The target is GMP synthase (glutamine-hydrolyzing) from Actinomycetes, an enzyme of guanine nucleotide synthesis; the sequence shown may be just one domain of it.

Target sequence: MSQPRPVLVLTHVAHEGPGLIARALDGLPLTTRTVVDDRTPRLPAVSDLAGLVVMGGPQDADDDAGHPGLPAERRLLAEAVDAGVPTLGVCLGMQLLALALGAPLHRRHGTEIGFGPVDVVAPDPVLAPAGARPTVLHWHADAVDLPDGATLLATNEATPVQAFRAGSAVGLQFHLEVDPTVLDLWLATPTMTADLEPGDADTIRLGSRQHLAALRPAADLGLAAFAAAVRERA

The starting binder, a 77-residue helical minibinder: MSERERLKAQLRFLYDAYSVLSGEASDETQETLRRIDEGDEDSEELRERIERMRDALLAMAPHLEPWIAFVMRMLSQ

Here is the predicted structure of the unmutated complex.
Amino acid sequence: MSQPRPVLVLTHVAHEGPGLIARALDGLPLTTRTVVDDRTPRLPAVSDLAGLVVMGGPQDADDDAGHPGLPAERRLLAEAVDAGVPTLGVCLGMQLLALALGAPLHRRHGTEIGFGPVDVVAPDPVLAPAGARPTVLHWHADAVDLPDGATLLATNEATPVQAFRAGSAVGLQFHLEVDPTVLDLWLATPTMTADLEPGDADTIRLGSRQHLAALRPAADLGLAAFAAAVRERA
Amino acid sequence: MSERERLKAQLRFLYDAYSVLSGEASDETQETLRRIDEGDEDSEELRERIERMRDALLAMAPHLEPWIAFVMRMLSQ
């Protein structure tokens, strides 16, 4: 039988995988690559992809000297937008998407870690199920400006650009993909918790069941809308 | 894209959303999605299934009507 086109998933560290995004894409072939430190990565042509998913990670999106694969990731993201490939960038992946589209990164400008609200300001299929002011999981320090021509989808006081759409691509500064198992892993991972104040990890852990359960239906529905676009291309 | 292919895309989306809200097991959902893709239903049959699935989904979650309409329009293009 002929295989449908794969979804390429770019990861940057083992514990920040696609999570609920992969569940939404169940039944499609996923090809997972980590190329952040590979100066000359071999990446598929966007014409061969049904979708592109770029996950979070500990790197700064503009640190090409420290992570020489980042330019290739940003180039692939720009090509995906140009070709109309359904694309989802999460946290670092959203920042890479913004940079690929010419918007600057602001390091350590917008630090948020834990559960907090965002204001949804446009009726995009990925976020509309969450309503006007969902509580989401934040885990970032850097922020980006809105790319020229992109639609702002979500904002808050701490980080004015929380989500945007540029054609076939959506970037989320926050996390819809994290379920309780992944969050437990993050809280047990020293590099994820190194900069937390005393008590913050416990606060996140104590709130996690209620907040993740409250967000889960909206996350699943929004990710199903993304998956619908991917399946049409597969 | 043909009208039949657009209707299949819409039906897959509605079923996927219904499966999220009803808690259906992932392998059951994938089997149904596969049958939609491979099926021989004509446009009239697909429209009838779409209407039934849309009604079932809205019975569980009437507040989602604008979102459903948005995605359905996106998939009709």

The site comprised a helical stretch of the target from Asp220 to Glu232, the neighbouring segment from Pro123 to Pro129, and a loop bearing Asp26 and Gly27. The binder faced it mainly with helices 1, 2 and 4. All structures and binding effects described here came from prediction, and none was measured.

## Round 1: S26N

My read on S26N: probably a large loss in affinity. Ser26, on binder helix 2, had hydrogen-bonded to the target's Asp26. Asparagine can also donate hydrogen bonds, but the variant could not be placed on the target with confidence. Its longer side chain may have fitted poorly here. The starting design remained the running best.

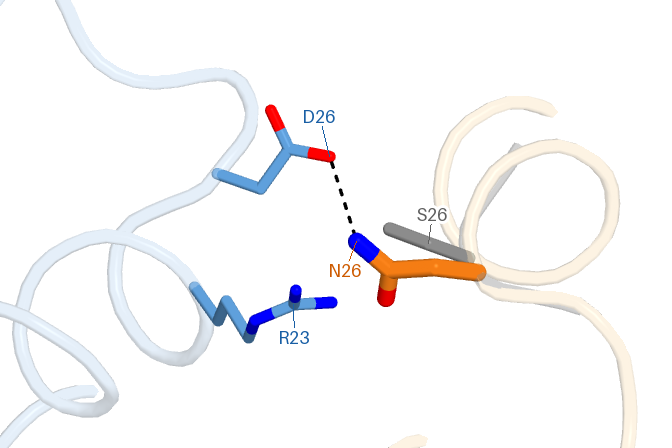
S26N near target Arg23 and Asp26, with the old side chain gray, the new one orange and target residues blue. Only one of the repeated predictions is pictured each time, with dashes for its possible hydrogen bonds; some don't hold up in repeat predictions, and the text doesn't count them.

## Round 2: V20I

Computed against the running best, V20I came out positive for binding. Val20, on binder helix 1, had rested against the target's Asp220 and Leu221. Isoleucine kept both partners, although binder Leu64 lost touch with Leu221. It retains valine's branched shape and adds one carbon, which plausibly filled the space beside Leu221 better. V20I was carried forward.

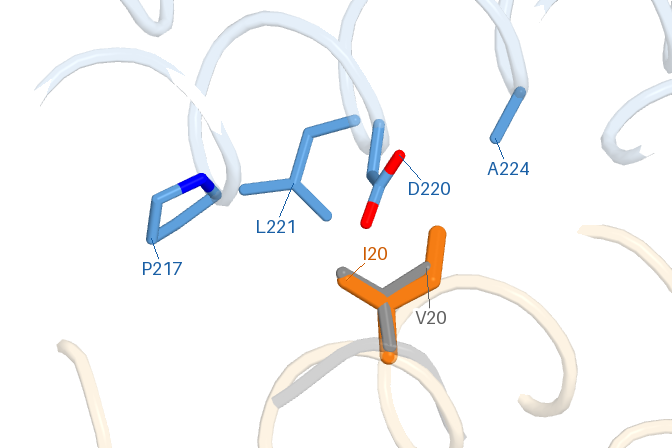
V20I with target Pro217, Asp220, Leu221 and Ala224.

## Round 3: A9V

In predicted binding, A9V was neither a gain nor a loss relative to the running best. Ala9, on binder helix 1, had only grazed the target's Glu232, whereas valine lay against both Arg231 and Glu232. Binder Phe13 also reached target Ala225. However, binder Arg12 approached the like-charged Arg231, and the Ser26 hydrogen bond disappeared. These effects may have cancelled, and Ala9 stayed.

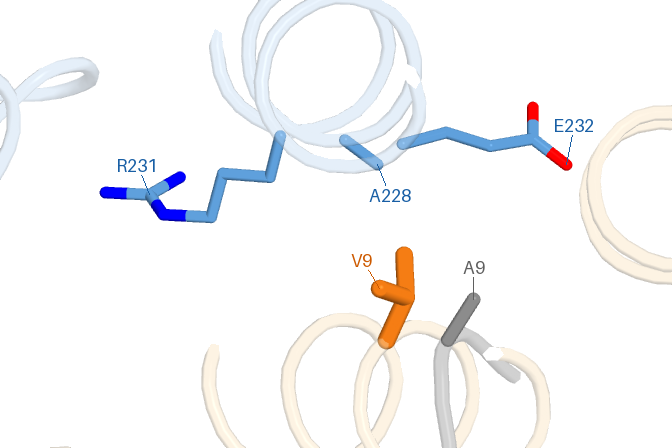
A9V with target Ala228, Arg231 and Glu232.

## Round 4: L75R

L75R probably cost a great deal of affinity. Leu75, on binder helix 4, had lain against the target's Ala228 and Glu232. Arginine might seem a natural partner for that glutamate, yet no reliable bound arrangement emerged. A long, charged side chain was presumably a poor cover for the nonpolar Ala228. Leu75 was retained.

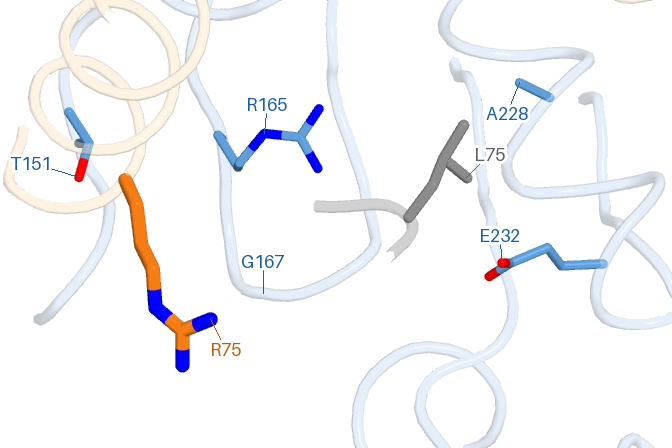
L75R laid onto the earlier design's pose, with target Thr151, Arg165, Gly167, Ala228 and Glu232.

## Round 5: Q30A

For Q30A, the computed outcome was flat against the running best. Gln30, on binder helix 2, had leaned on the target's Asp26, which alanine hardly reached. Binder Leu21 gained contact with target Leu221 and Arg12 approached Arg231, while Phe13 left Ala228 and Ser26 lost its hydrogen bond. The glutamine apparently contributed little, but the substitution was not kept.

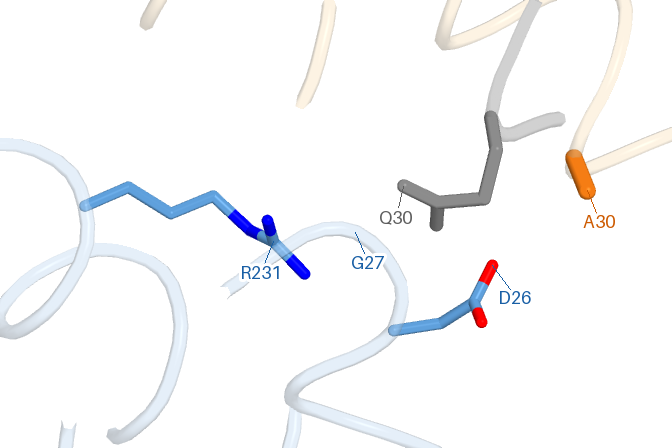
Q30A with target Asp26, Gly27 and Arg231.

## Round 6: I20F

In terms of predicted binding, I20F was a long step backward from the running best. Binder Ile20 had fitted against the target's Asp220 and Leu221; with phenylalanine, the binder's position became uncertain. Set beside round 2, this suggested a size limit, with room for one extra carbon but not for a rigid ring. Ile20 stayed.

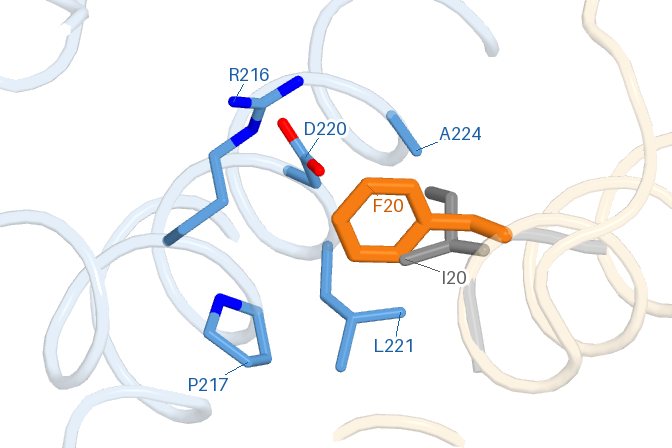
I20F laid onto the earlier design's pose, with target Arg216, Pro217, Asp220, Leu221 and Ala224.

## Round 7: L75N

I read L75N as a probable large drop in affinity. Binder Leu75 had covered target Ala228 and Glu232, and the asparagine variant gave no dependable complex. Asparagine is close to leucine in size but polar, so the position seemed to need hydrophobic character as well as modest bulk. The running best stood.

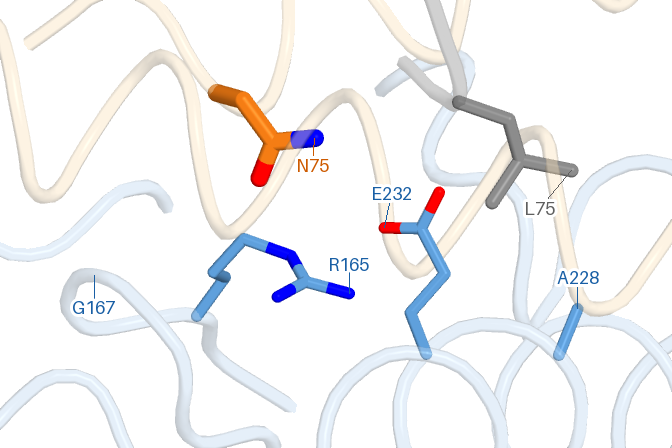
L75N laid onto the earlier design's pose, with target Arg165, Gly167, Ala228 and Glu232.

## Round 8: Q77R

Computed against the running best, Q77R left binding about level. Gln77, the binder's last residue, had made no consistent contact, while arginine formed a salt bridge with the target's Glu232. An ion pair at a mobile chain end competes with water, which may explain the absence of a gain. Gln77 stayed.

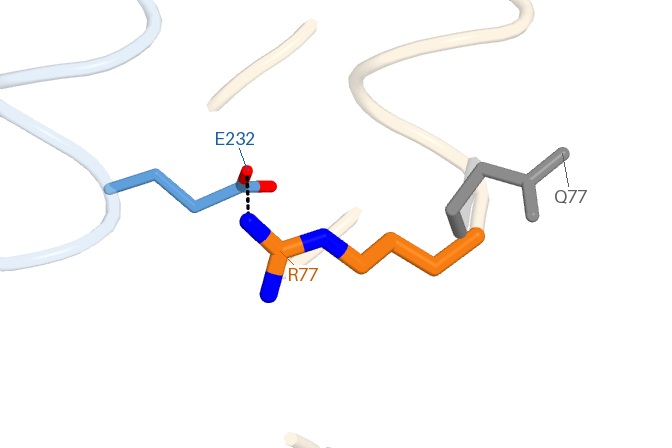
Q77R with target Glu232.

## Round 9: L75K

For predicted binding, L75K fell far behind the running best. In place of binder Leu75's contacts with target Ala228 and Glu232, lysine yielded no trustworthy docking. As with arginine, the chance to pair with Glu232 apparently could not make up for losing a compact nonpolar side chain. It was discarded.

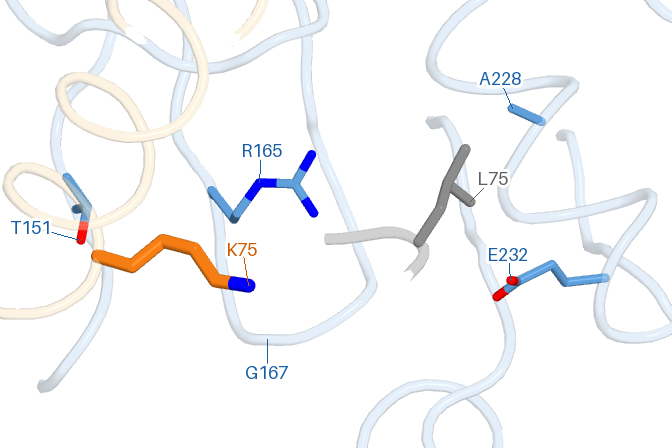
L75K laid onto the earlier design's pose, with target Thr151, Arg165, Gly167, Ala228 and Glu232.

## Round 10: L75F

My read on L75F: probably a severe loss in affinity. Phenylalanine, like binder Leu75, touched the target's Ala228 and Glu232, so the contacts did not explain the result. Together with the polar and charged replacements, it suggested that leucine's shape mattered along with its hydrophobicity. Leu75 remained.

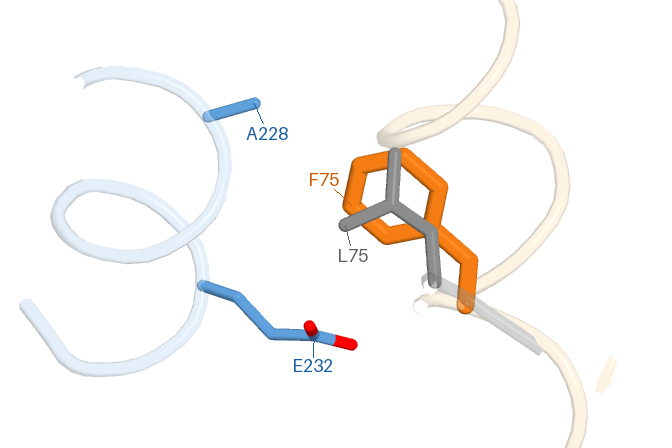
L75F with target Ala228 and Glu232.

## Round 11: D16I

The computed outcome of D16I was strongly negative for binding. Asp16, on binder helix 1, had just brushed the target's Ala224; isoleucine brushed Ala224 and Arg231. Binder Met74 reached target Ala229, but Arg12 neared Arg231, Phe13 left Ala228 and the Ser26 hydrogen bond vanished. Those last changes had also accompanied the neutral Q30A, so they hardly explained the drop. Perhaps the aspartate had helped offset the nearby arginines. Asp16 was kept.

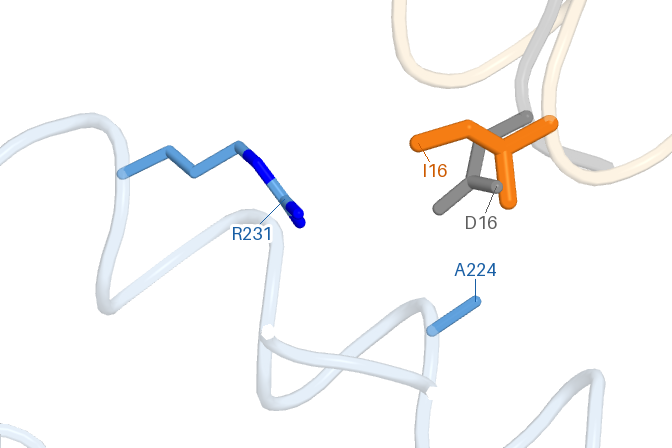
D16I with target Ala224 and Arg231.

## Round 12: A9I

In modelled binding, A9I neither improved on the running best nor fell behind it. Isoleucine turned binder Ala9's glancing touch on target Glu232 into packing against Arg231 and Glu232, and binder Phe13 reached Ala224. Binder Arg12 again approached Arg231, while Ser26 and Gln30 both let go of target Asp26. As with valine, extra bulk seemed to trade one contact for another. Ala9 stayed.

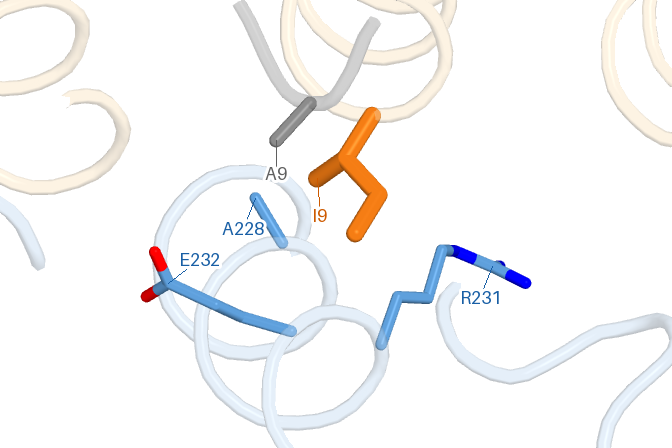
A9I with target Ala228, Arg231 and Glu232.

## Round 13: F70L

Here is my read on F70L: probably a gain in affinity. Phe70, on binder helix 4, had touched only the target's Pro125 in the running best. Leucine lay along Pro123, Asp124 and Pro125. Binder Trp67 also reached target Ala128, and Leu64 regained Leu221. The smaller side chain likely followed the proline-rich loop more closely and let the helix settle. F70L joined V20I in the running best.

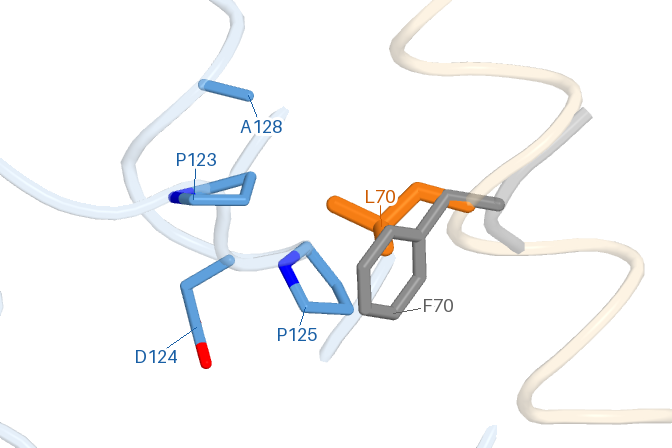
F70L with target Pro123, Asp124, Pro125 and Ala128.

## Round 14: S26N

Computed against the new running best, S26N was sharply negative for binding. Binder Ser26 had hydrogen-bonded to target Asp26, and asparagine again left the complex poorly defined. Other variants had lost that bond without penalty, so the trouble probably lay in accommodating asparagine itself. Ser26 stayed.

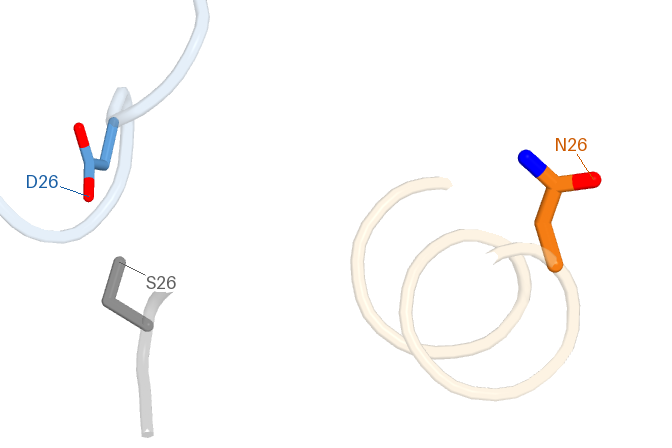
S26N laid onto the earlier design's pose, with target Asp26.

## Round 15: Q30R

In predicted binding, Q30R stood about even with the running best. Binder Gln30 had touched the target's Asp26 and Gly27 and hydrogen-bonded to the Asp26 backbone. Arginine kept the packing and replaced that bond with a salt bridge to Asp26, while binder Ser26 lost its own hydrogen bond. This looked like an even exchange of polar interactions, and Gln30 remained.

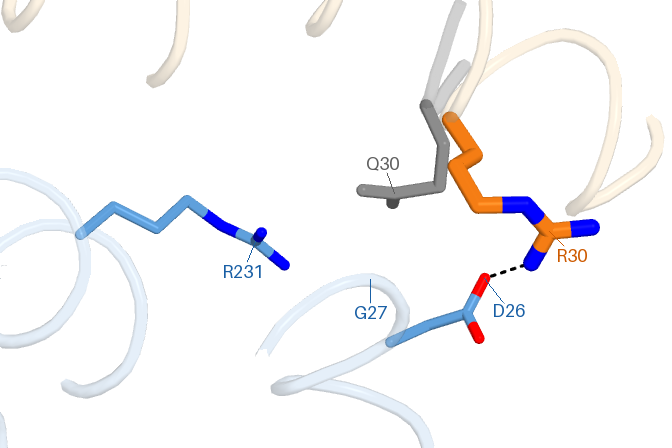
Q30R with target Asp26, Gly27 and Arg231.

## Round 16: D16T

D16T, by my reading, probably lowered affinity. Threonine, like binder Asp16, scarcely touched the target's Ala224. Binder Leu75 gained contact with Glu232, and Gln30 lost its hydrogen bond to the target backbone, neither clearly explaining the result. Threonine and isoleucine both remove a negative charge and branch near the backbone, which helices tend to disfavor; either feature could have mattered. Asp16 stayed.

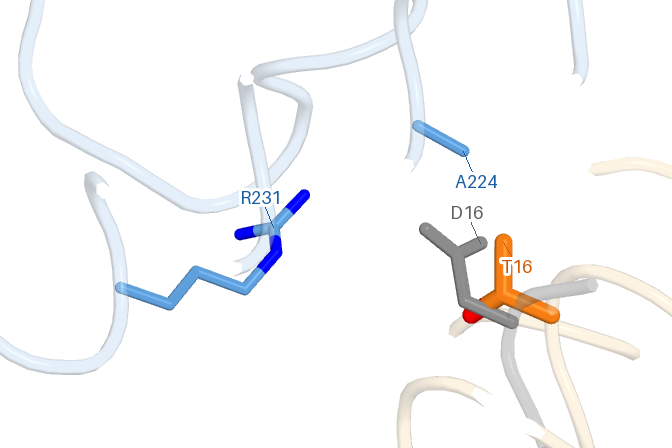
D16T with target Ala224 and Arg231.

## Round 17: M1R

Against the running best, M1R was computed to be flat for binding. Met1, at the binder's amino terminus, had rested on the target's Glu232. Arginine formed a salt bridge there, as did binder Arg12. As in round 8, pairing with this glutamate seemed to add little, perhaps because water competes for it. Met1 was retained.

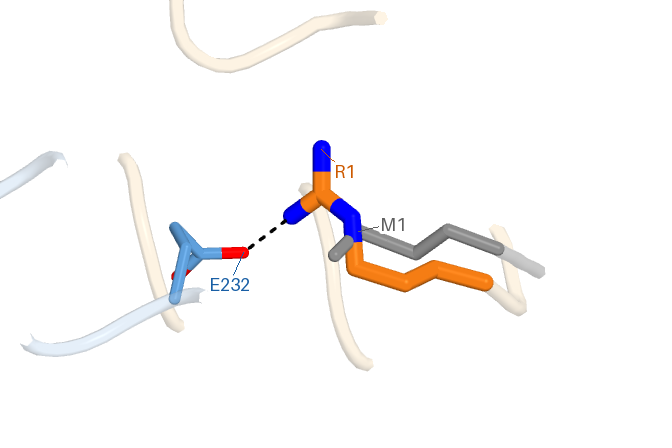
M1R with target Glu232.

## The resulting design

The best design overall was V20I+F70L. Its predicted binding was far better than that of the start, and its interface was modelled with confidence.

Final sequence: MSERERLKAQLRFLYDAYSILSGEASDETQETLRRIDEGDEDSEELRERIERMRDALLAMAPHLEPWIALVMRMLSQ

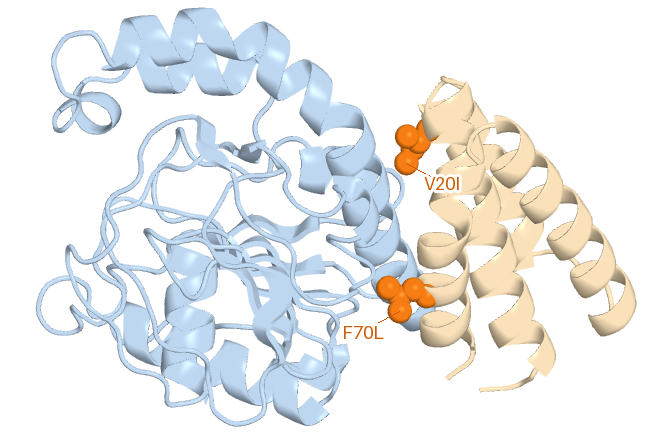
The final complex, with the target pale blue, the binder pale orange and the side chains that differ from the start as orange spheres.

## What this target wants from a binder

The predictions favored well-fitted aliphatic side chains at the heart of the interface: binder Ile20 against target Asp220 and Leu221, Leu70 along Pro123 to Pro125, and Leu75 on Ala228. Phenylalanine did worse at each position, and polar or charged replacements at 75 fared very badly.

Around these, binder Trp67 spanned the target's Pro125 segment and Leu221, and hydrogen-bonded to the Pro125 backbone. Binder Phe13, Leu21, Leu64, Val71 and Met74 added nonpolar contacts. None of these was varied, so their individual importance remained untested.

Among polar positions, the predictions favored serine over asparagine at binder position 26, facing target Asp26, and aspartate over isoleucine or threonine at 16, despite its minimal contact. Binder positions 1, 9, 30 and 77 tolerated the substitutions tried, but neither added bulk near target Arg231 nor new salt bridges to Asp26 or Glu232 improved predicted binding.